Engineer: The target is a VOC domain-containing protein from unclassified candidate division Zixibacteria: MNGFCHIEIPCTDLKRISKFYNSVFSWESKEYPEMQYIVFKAPEGVSGGFSKDLKAAPKGTGPLMHIMVNDIEAYFKKIEASGGKTVRPKTAIPGIGHYGVFSDTEGNEIAMFTPQM

The starting nanobody, numbered sequentially rather than by an antibody scheme: QVQLVESGGGPVEAGGSLRLSCAASGRINDNYFMAWFRQAPGKEREFLSVLRLRSGRPSIADSVKGRFTMSRDPAKITVYLQMNGLKPEDTAVYYCAAVSVFRLYDSSDWRDLADWGQGTQVTVSS

Structure prediction before any mutation:
Amino acid sequence: MNGFCHIEIPCTDLKRISKFYNSVFSWESKEYPEMQYIVFKAPEGVSGGFSKDLKAAPKGTGPLMHIMVNDIEAYFKKIEASGGKTVRPKTAIPGIGHYGVFSDTEGNEIAMFTPQM
Amino acid sequence: QVQLVESGGGPVEAGGSLRLSCAASGRINDNYFMAWFRQAPGKEREFLSVLRLRSGRPSIADSVKGRFTMSRDPAKITVYLQMNGLKPEDTAVYYCAAVSVFRLYDSSDWRDLADWGQGTQVTVSS
Repeated sequence: MNGFCHIEIPCTDLKRISKFYNSVFSWESKEYPEMQYIVFKAPEGVSGGFSKDLKAAPKGTGPLMHIMVNDIEAYFKKIEASGGKTVRPKTAIPGIGHYGVFSDTEGNEIAMFTPQM
Repeated sequence: QVQLVESGGGPVEAGGSLRLSCAASGRINDNYFMAWFRQAPGKEREFLSVLRLRSGRPSIADSVKGRFTMSRDPAKITVYLQMNGLKPEDTAVYYCAAVSVFRLYDSSDWRDLADWGQGTQVTVSS
């Protein structure tokens, strides 16, 4: 109770954004063309939708969601190959793990996190 | 659970106009899509239009674009289908549907996930 149950990621191009997250993070998606909406299902954690009702937050603003990954640098390679960009490279959080920030094909800034090994 | 009641159907002459209403009650909120469908005798239900309650921005099927528009009452959970330039082939039972964004995670057809009204008959005479 009282947790996130649905995440919406802003977009202008539904197919482009869903392809990015599928190619990089293996998020499965289901298109609802009449509704101009796509739902996605992450392998673990909270699912969501790609929404044309929202705009990407200005750079360096808004909530920063973190995707759990096992190898931040490997994912940055996938991100760059899929049209995304590295915003903040792999950065240590002493005693906790590492994080990094990418920008998807719509300019949304999203973080990745790997817990301490 | 959502309850839906359509109204505003009836007979109309070709070239005329009708405005259908669908009043929603129960557990419905801004995370719902509401849609209009119709079903002529012996045919499958045909999608006409949909909007998300949060934005109120409709999407209209190509077959009726330019003649039908969809809107919502900003003060209550009621959606409208404005039908202009009606033709005899528009004769059908018109249905309202509502589905939660949260139900779209299921792998079923969203038509199976929606709550449906009982329909309102539209009859367009020549």

Analyst: Every structure and outcome here is a computed prediction, with no assay behind it.

Engineer: What do Phe33Tyr in the binder's CDR1 and Arg52Phe in CDR2 do?

Analyst: They underperform the starting design, which remains the reference. Phe33 rests against target Met35 and Tyr37, and Arg52 forms a salt bridge with target Glu8, which phenylalanine cannot do. The mutant has no reliable pose, so the cause is uncertain.

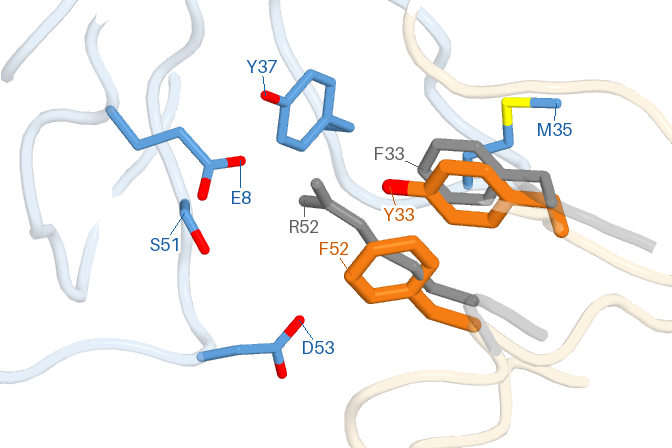
Phe33Tyr and Arg52Phe with target Glu8, Met35 and Tyr37, with old side chains gray, new ones orange and target residues blue. These views use one predicted model apiece and draw its polar contacts as dashes; some don't hold up in repeat predictions, and the text doesn't count them.

Engineer: And Ser55Leu in CDR2 with Val101Phe in CDR3?

Analyst: That step is predicted to be damaging and is dropped. Ser55 sits against target Asp53, and Val101 against target Tyr37. Both replacements are bulkier and may crowd the interface, but no dependable pose confirms it.

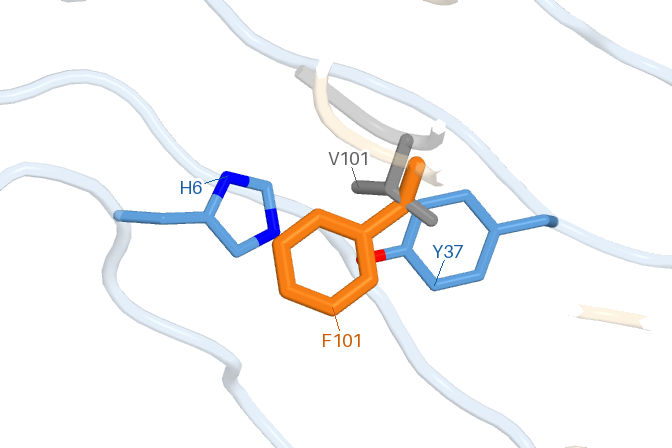
Val101Phe with target His6 and Tyr37.

Engineer: What about Val101Thr and Asp109His, both in CDR3?

Analyst: They are predicted to be tolerated, leaving the reference unchanged. Threonine, shaped much like valine, keeps the contact with target Tyr37. Neither residue at 109 touches the target consistently.

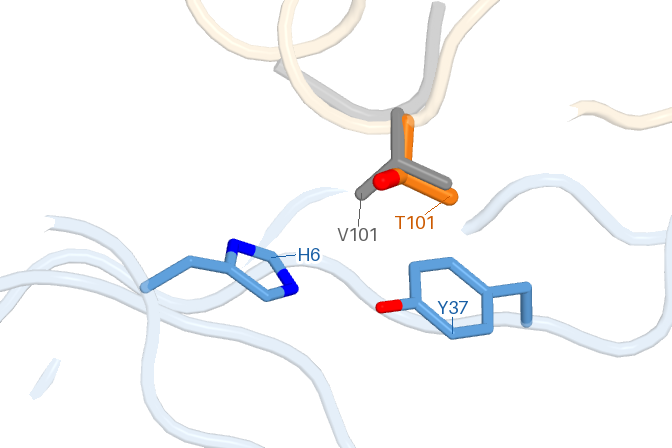
Val101Thr with target His6 and Tyr37.

Engineer: How do Ser55Ala and CDR3's Ser107Asn fare?

Analyst: They score about level with the reference, which stays. Alanine still touches target Asp53. Asn107 lies against target Lys30 and hydrogen-bonds to it, where serine bonded through its backbone.

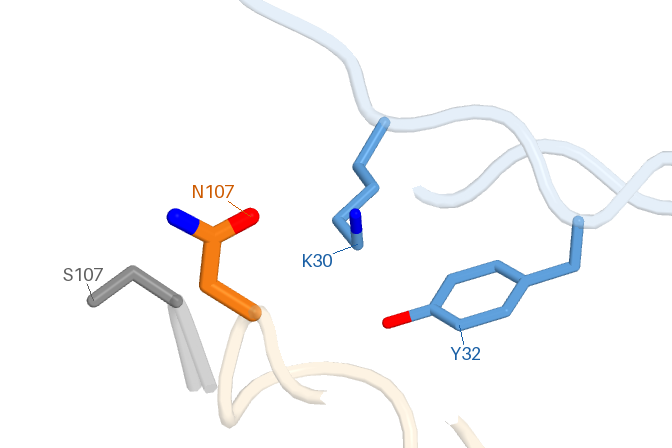
Ser107Asn with target Lys30 and Tyr32.

Engineer: Suppose we combine Ser55Arg with Leu104Ala in CDR3?

Analyst: The result is far inferior by the score and is discarded. Leu104 nestles against target Tyr32, Met35 and Tyr37, with a backbone hydrogen bond to Tyr32. Alanine probably covers too little of that hydrophobic patch, though the pose is unresolved and Arg55 may contribute.

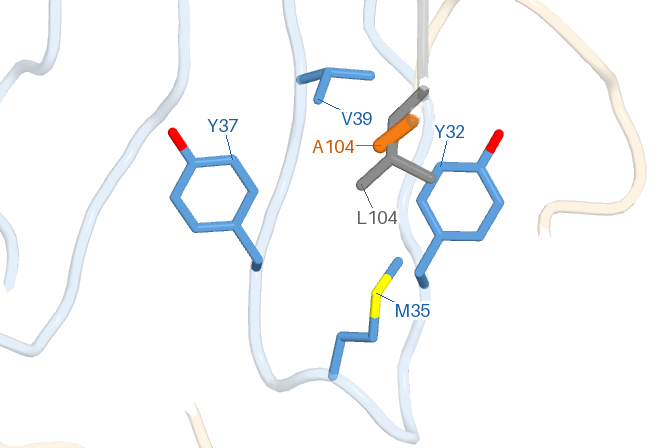
Leu104Ala with target Tyr32, Met35, Tyr37 and Val39.

Engineer: What happens with Phe102Leu and Asp106Glu in CDR3?

Analyst: This pair outperforms in silico and becomes the reference. Leucine touches target His6 as phenylalanine did, and position 106 has no stable contact before or after. Binder Arg54 loses its salt bridge to target Glu8, and binder Tyr105 its packing on His6, so the contacts do not explain the gain.

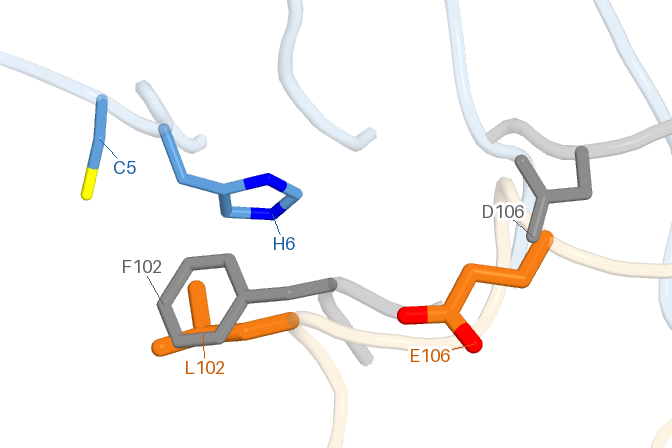
Phe102Leu and Asp106Glu with target Cys5 and His6.

Engineer: And Val50Lys with Ser59Leu, in CDR2?

Analyst: They are predicted to be damaging, so neither is kept. Lys50 retains valine's contact with target Met35 and hydrogen-bonds to the backbone there and at Gln36. Leu59 reaches target Lys52 as well as Gln36. However, binder Leu104 leaves Met35, and binder Ser55 and Arg57 lose their bonds to target Asp53, which may outweigh the additions.

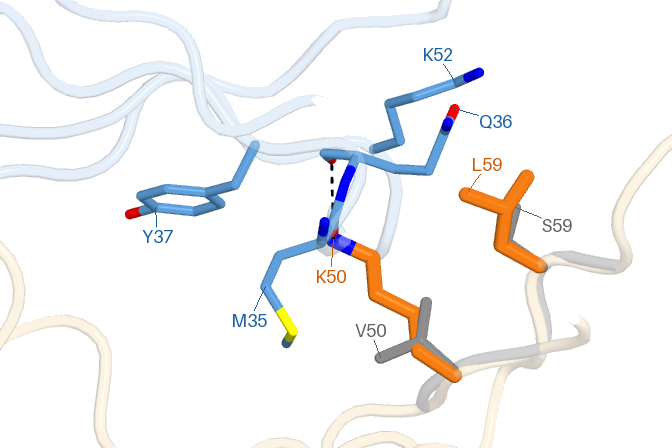
Val50Lys and Ser59Leu with target Met35, Gln36 and Lys52, the old binder overlaid on the new pose.

Engineer: How about Arg52Ser and Leu102Tyr?

Analyst: By the score they are inferior, and the reference holds. Position 52 trades its salt bridge with target Glu8 for a hydrogen bond to target Asp53, while Tyr102 stays on target His6. Removing a positive charge beside those acids plausibly hurts, even though binder Arg54 picks up Glu8. Binder Arg111 also loses its salt bridge to target Glu34.

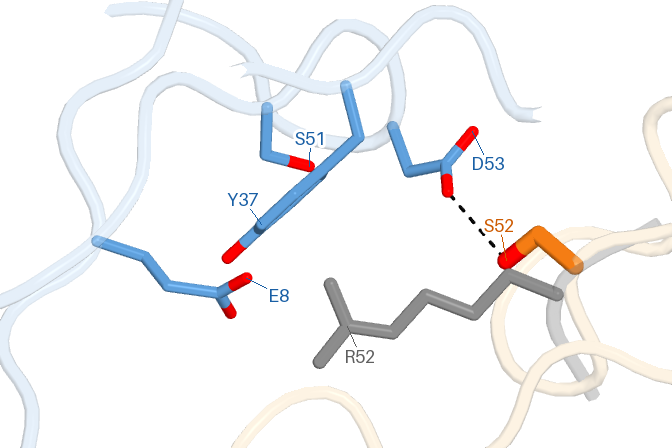
Arg52Ser with target Glu8, Ser51 and Asp53.

Engineer: What do Tyr105Arg and Ser107Phe do in CDR3?

Analyst: Together they are predicted to be advantageous, and both carry forward. Tyr105 only grazed the target in the reference, whereas arginine meets target His6 and Val39 and hydrogen-bonds to the Cys5 backbone. Ser107 offered a backbone bond to target Tyr32, a role binder Ser108 now takes. Phe107 spreads across target Glu28, Ser29, Lys30, Val39 and Lys41. Valine and the lysines' hydrocarbon stems should suit a ring, but either mutation could drive the gain.

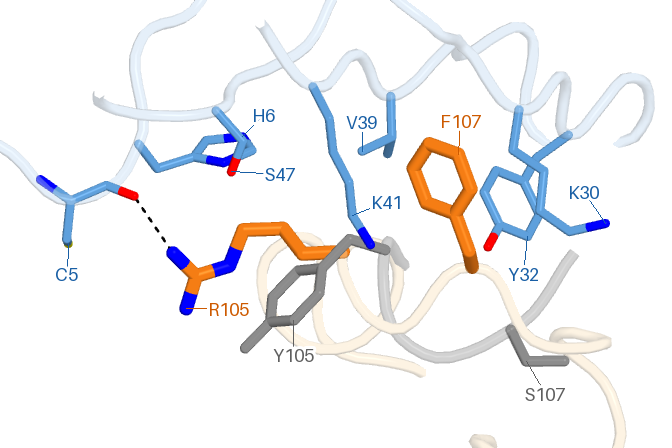
Tyr105Arg and Ser107Phe with target Cys5, His6, Lys30, Val39 and Lys41, the old binder overlaid on the new pose.

Engineer: And Val101Ile with Leu104Lys?

Analyst: They underperform badly in silico and are set aside. Ile101 keeps valine's contact with target Tyr37, but Lys104 loses leucine's hold on target Tyr32 and Met35, and binder Arg105 leaves target Cys5 and His6. A charge probably suits leucine's hydrophobic site poorly.

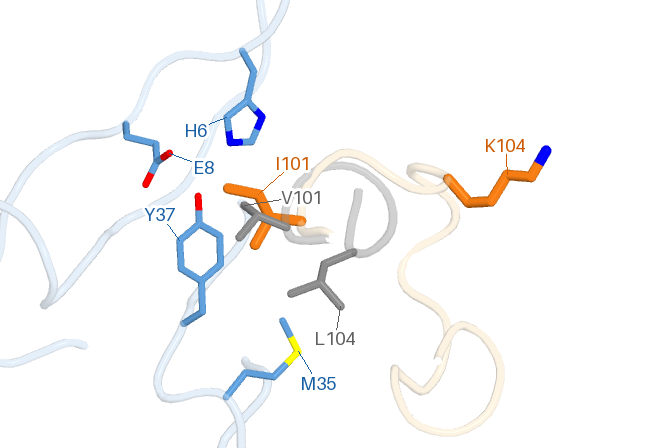
Val101Ile and Leu104Lys with target His6, Met35 and Tyr37, the old binder overlaid on the new pose.

Engineer: What about Asp30Ser in CDR1 with Arg105Glu?

Analyst: That design is superior by the score and takes over as the reference. Position 30 has no lasting target contact either way. Glu105 gives up arginine's bond to target Cys5 but hydrogen-bonds to His6 and, through its own backbone, to Lys41, while touching Val39 and Ser47. An acid may fit better near histidine and lysine. Binder Arg54 also bridges target Glu8 and Asp53 as binder Arg57 releases Asp53, so the cause is not isolated.

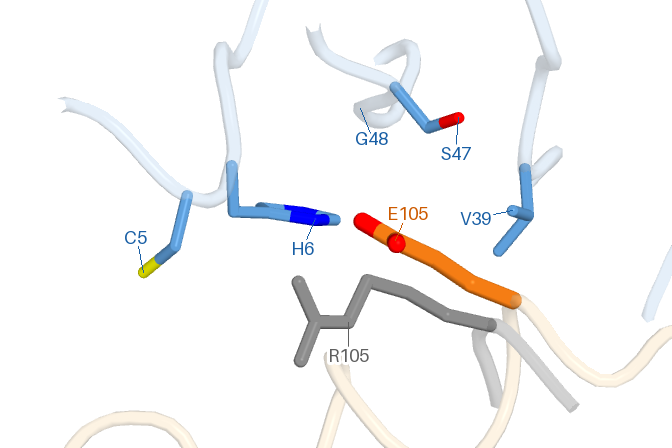
Arg105Glu with target Cys5, His6, Val39 and Ser47.

Engineer: How do Phe33Leu and Val101Ile compare?

Analyst: They underperform in silico, so we keep the reference. Leu33 holds target Met35 but loses Tyr37, while Ile101 holds Tyr37 but loses target His6. Binder Leu104 also slips off Met35. These similar hydrophobic side chains seem to fit less closely.

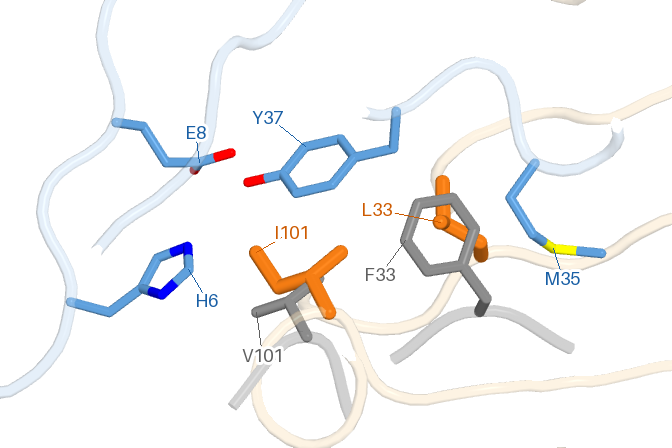
Phe33Leu and Val101Ile with target His6, Met35 and Tyr37.

Engineer: And Phe33Trp with Phe107Ser?

Analyst: The pair is predicted to be damaging and is not adopted. Tryptophan preserves the contacts with target Met35 and Tyr37. Serine merely brushes target Lys30 and Tyr32, where phenylalanine covered a broad strand surface, and binder Glu105 loses target His6. The missing ring at 107 is the likelier cause.

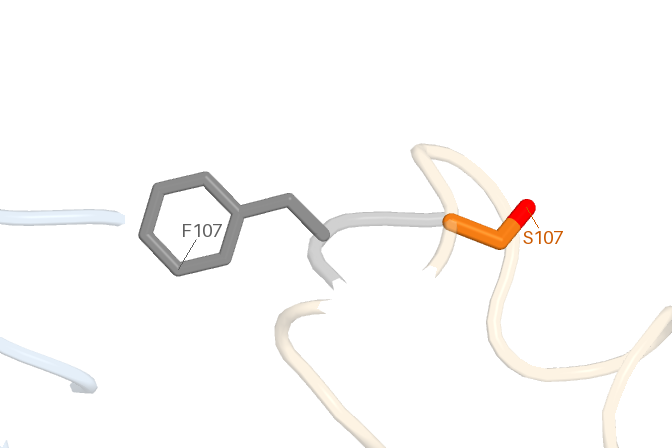
Phe107Ser, the old binder overlaid on the new pose, with no target residue near enough to draw.

Engineer: What if Val50Lys comes with CDR3's Ser108Gln?

Analyst: The design is inferior by the score, and the reference stands. Gln108 keeps serine's backbone bond to target Tyr32. Lys50 adds hydrogen bonds to target Met35 and Gln36, yet binder Leu104 again loses Met35. That repetition suggests lysine disturbs the hydrophobic packing there.

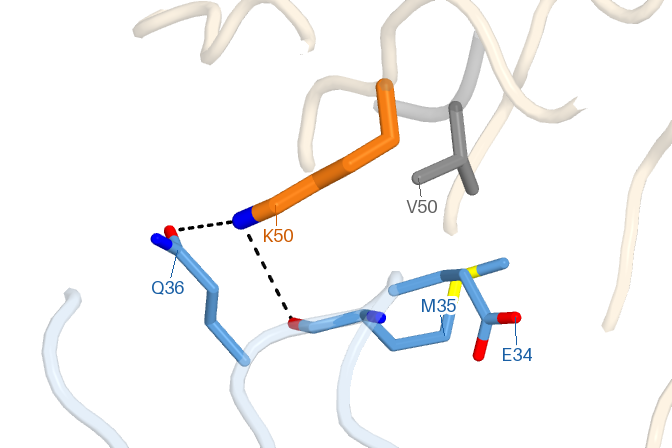
Val50Lys with target Glu34, Met35 and Gln36.

Engineer: What about Leu102Ile and Leu104Val?

Analyst: They are predicted to be highly damaging, and both leucines stay. Ile102 keeps target His6 but loses Cys5. Val104 retains target Tyr32 and Val39 but no longer reaches Met35, suggesting that length matters alongside hydrophobicity.

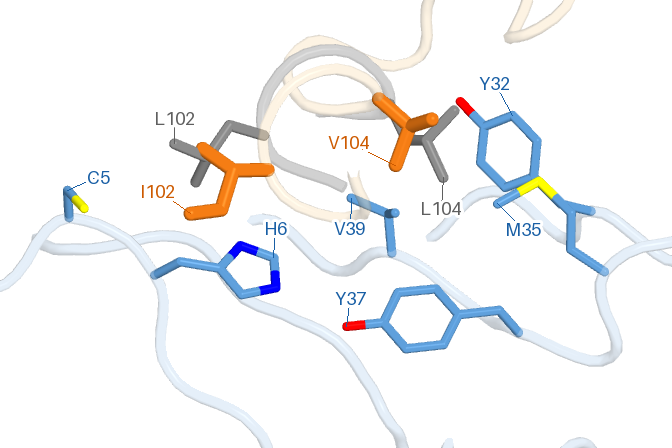
Leu102Ile and Leu104Val with target Cys5, His6, Tyr32, Met35 and Val39.

Engineer: And Phe33Tyr with Phe107Asn?

Analyst: This step underperforms by a wide margin in silico and is dropped. Tyr33 keeps target Met35 but loses Tyr37, and Asn107 holds none of phenylalanine's strand contacts. Asparagine was tolerated earlier in place of serine, when there was no ring to lose, though Tyr33 may share responsibility here.

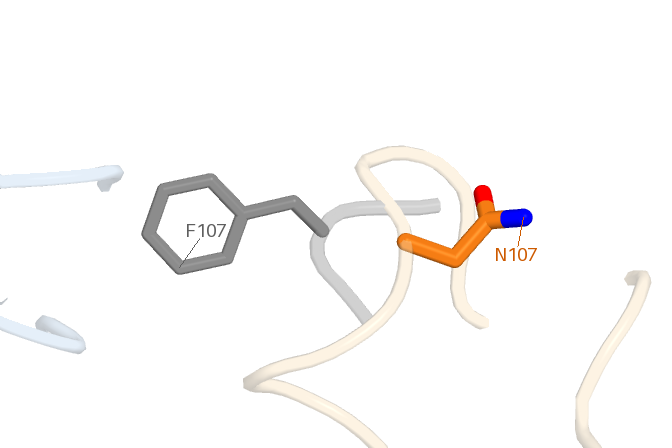
Phe107Asn, the old binder overlaid on the new pose, with no target residue near enough to draw.

Engineer: Which design is best overall?

Analyst: The one carrying Asp30Ser, Phe102Leu, Tyr105Glu, Asp106Glu and Ser107Phe is far superior to the start by the score, with moderate confidence in its predicted interface.

Its sequence is: QVQLVESGGGPVEAGGSLRLSCAASGRINSNYFMAWFRQAPGKEREFLSVLRLRSGRPSIADSVKGRFTMSRDPAKITVYLQMNGLKPEDTAVYYCAAVSVLRLEEFSDWRDLADWGQGTQVTVSS

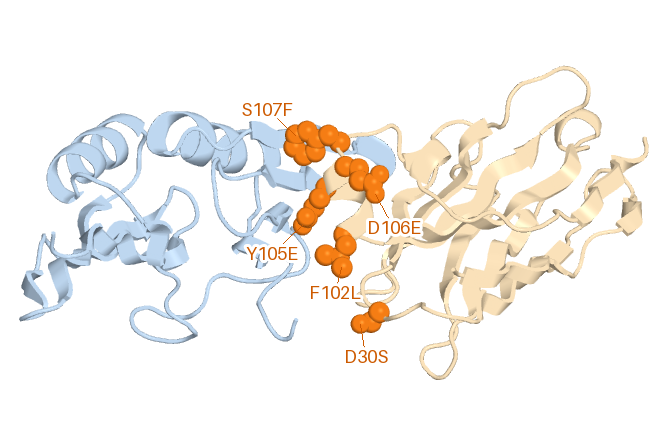
The final complex, target pale blue and binder pale orange, with side chains that differ from the start as orange spheres.

Engineer: What does this target want from a binder?

Analyst: The predictions favor hydrophobic cover for target Tyr32, Met35 and Tyr37, supplied by binder Phe33, Val50, Val101, Leu104 and Trp110, with backbone bonds from Leu104 and Ser108 to Tyr32. They also favor a ring at 107 across the target's strands, leucine at 102 and glutamate at 105 beside target His6, and arginines at 52 and 54 facing target Glu8 and Asp53.

They disfavor shortening or charging Leu104, lysine at 50, small polar replacements for Phe107, and removing Arg52's charge. Replacing Phe33 or enlarging Val101 never comes with a gain. Because the mutations come in pairs, each preference is an inference.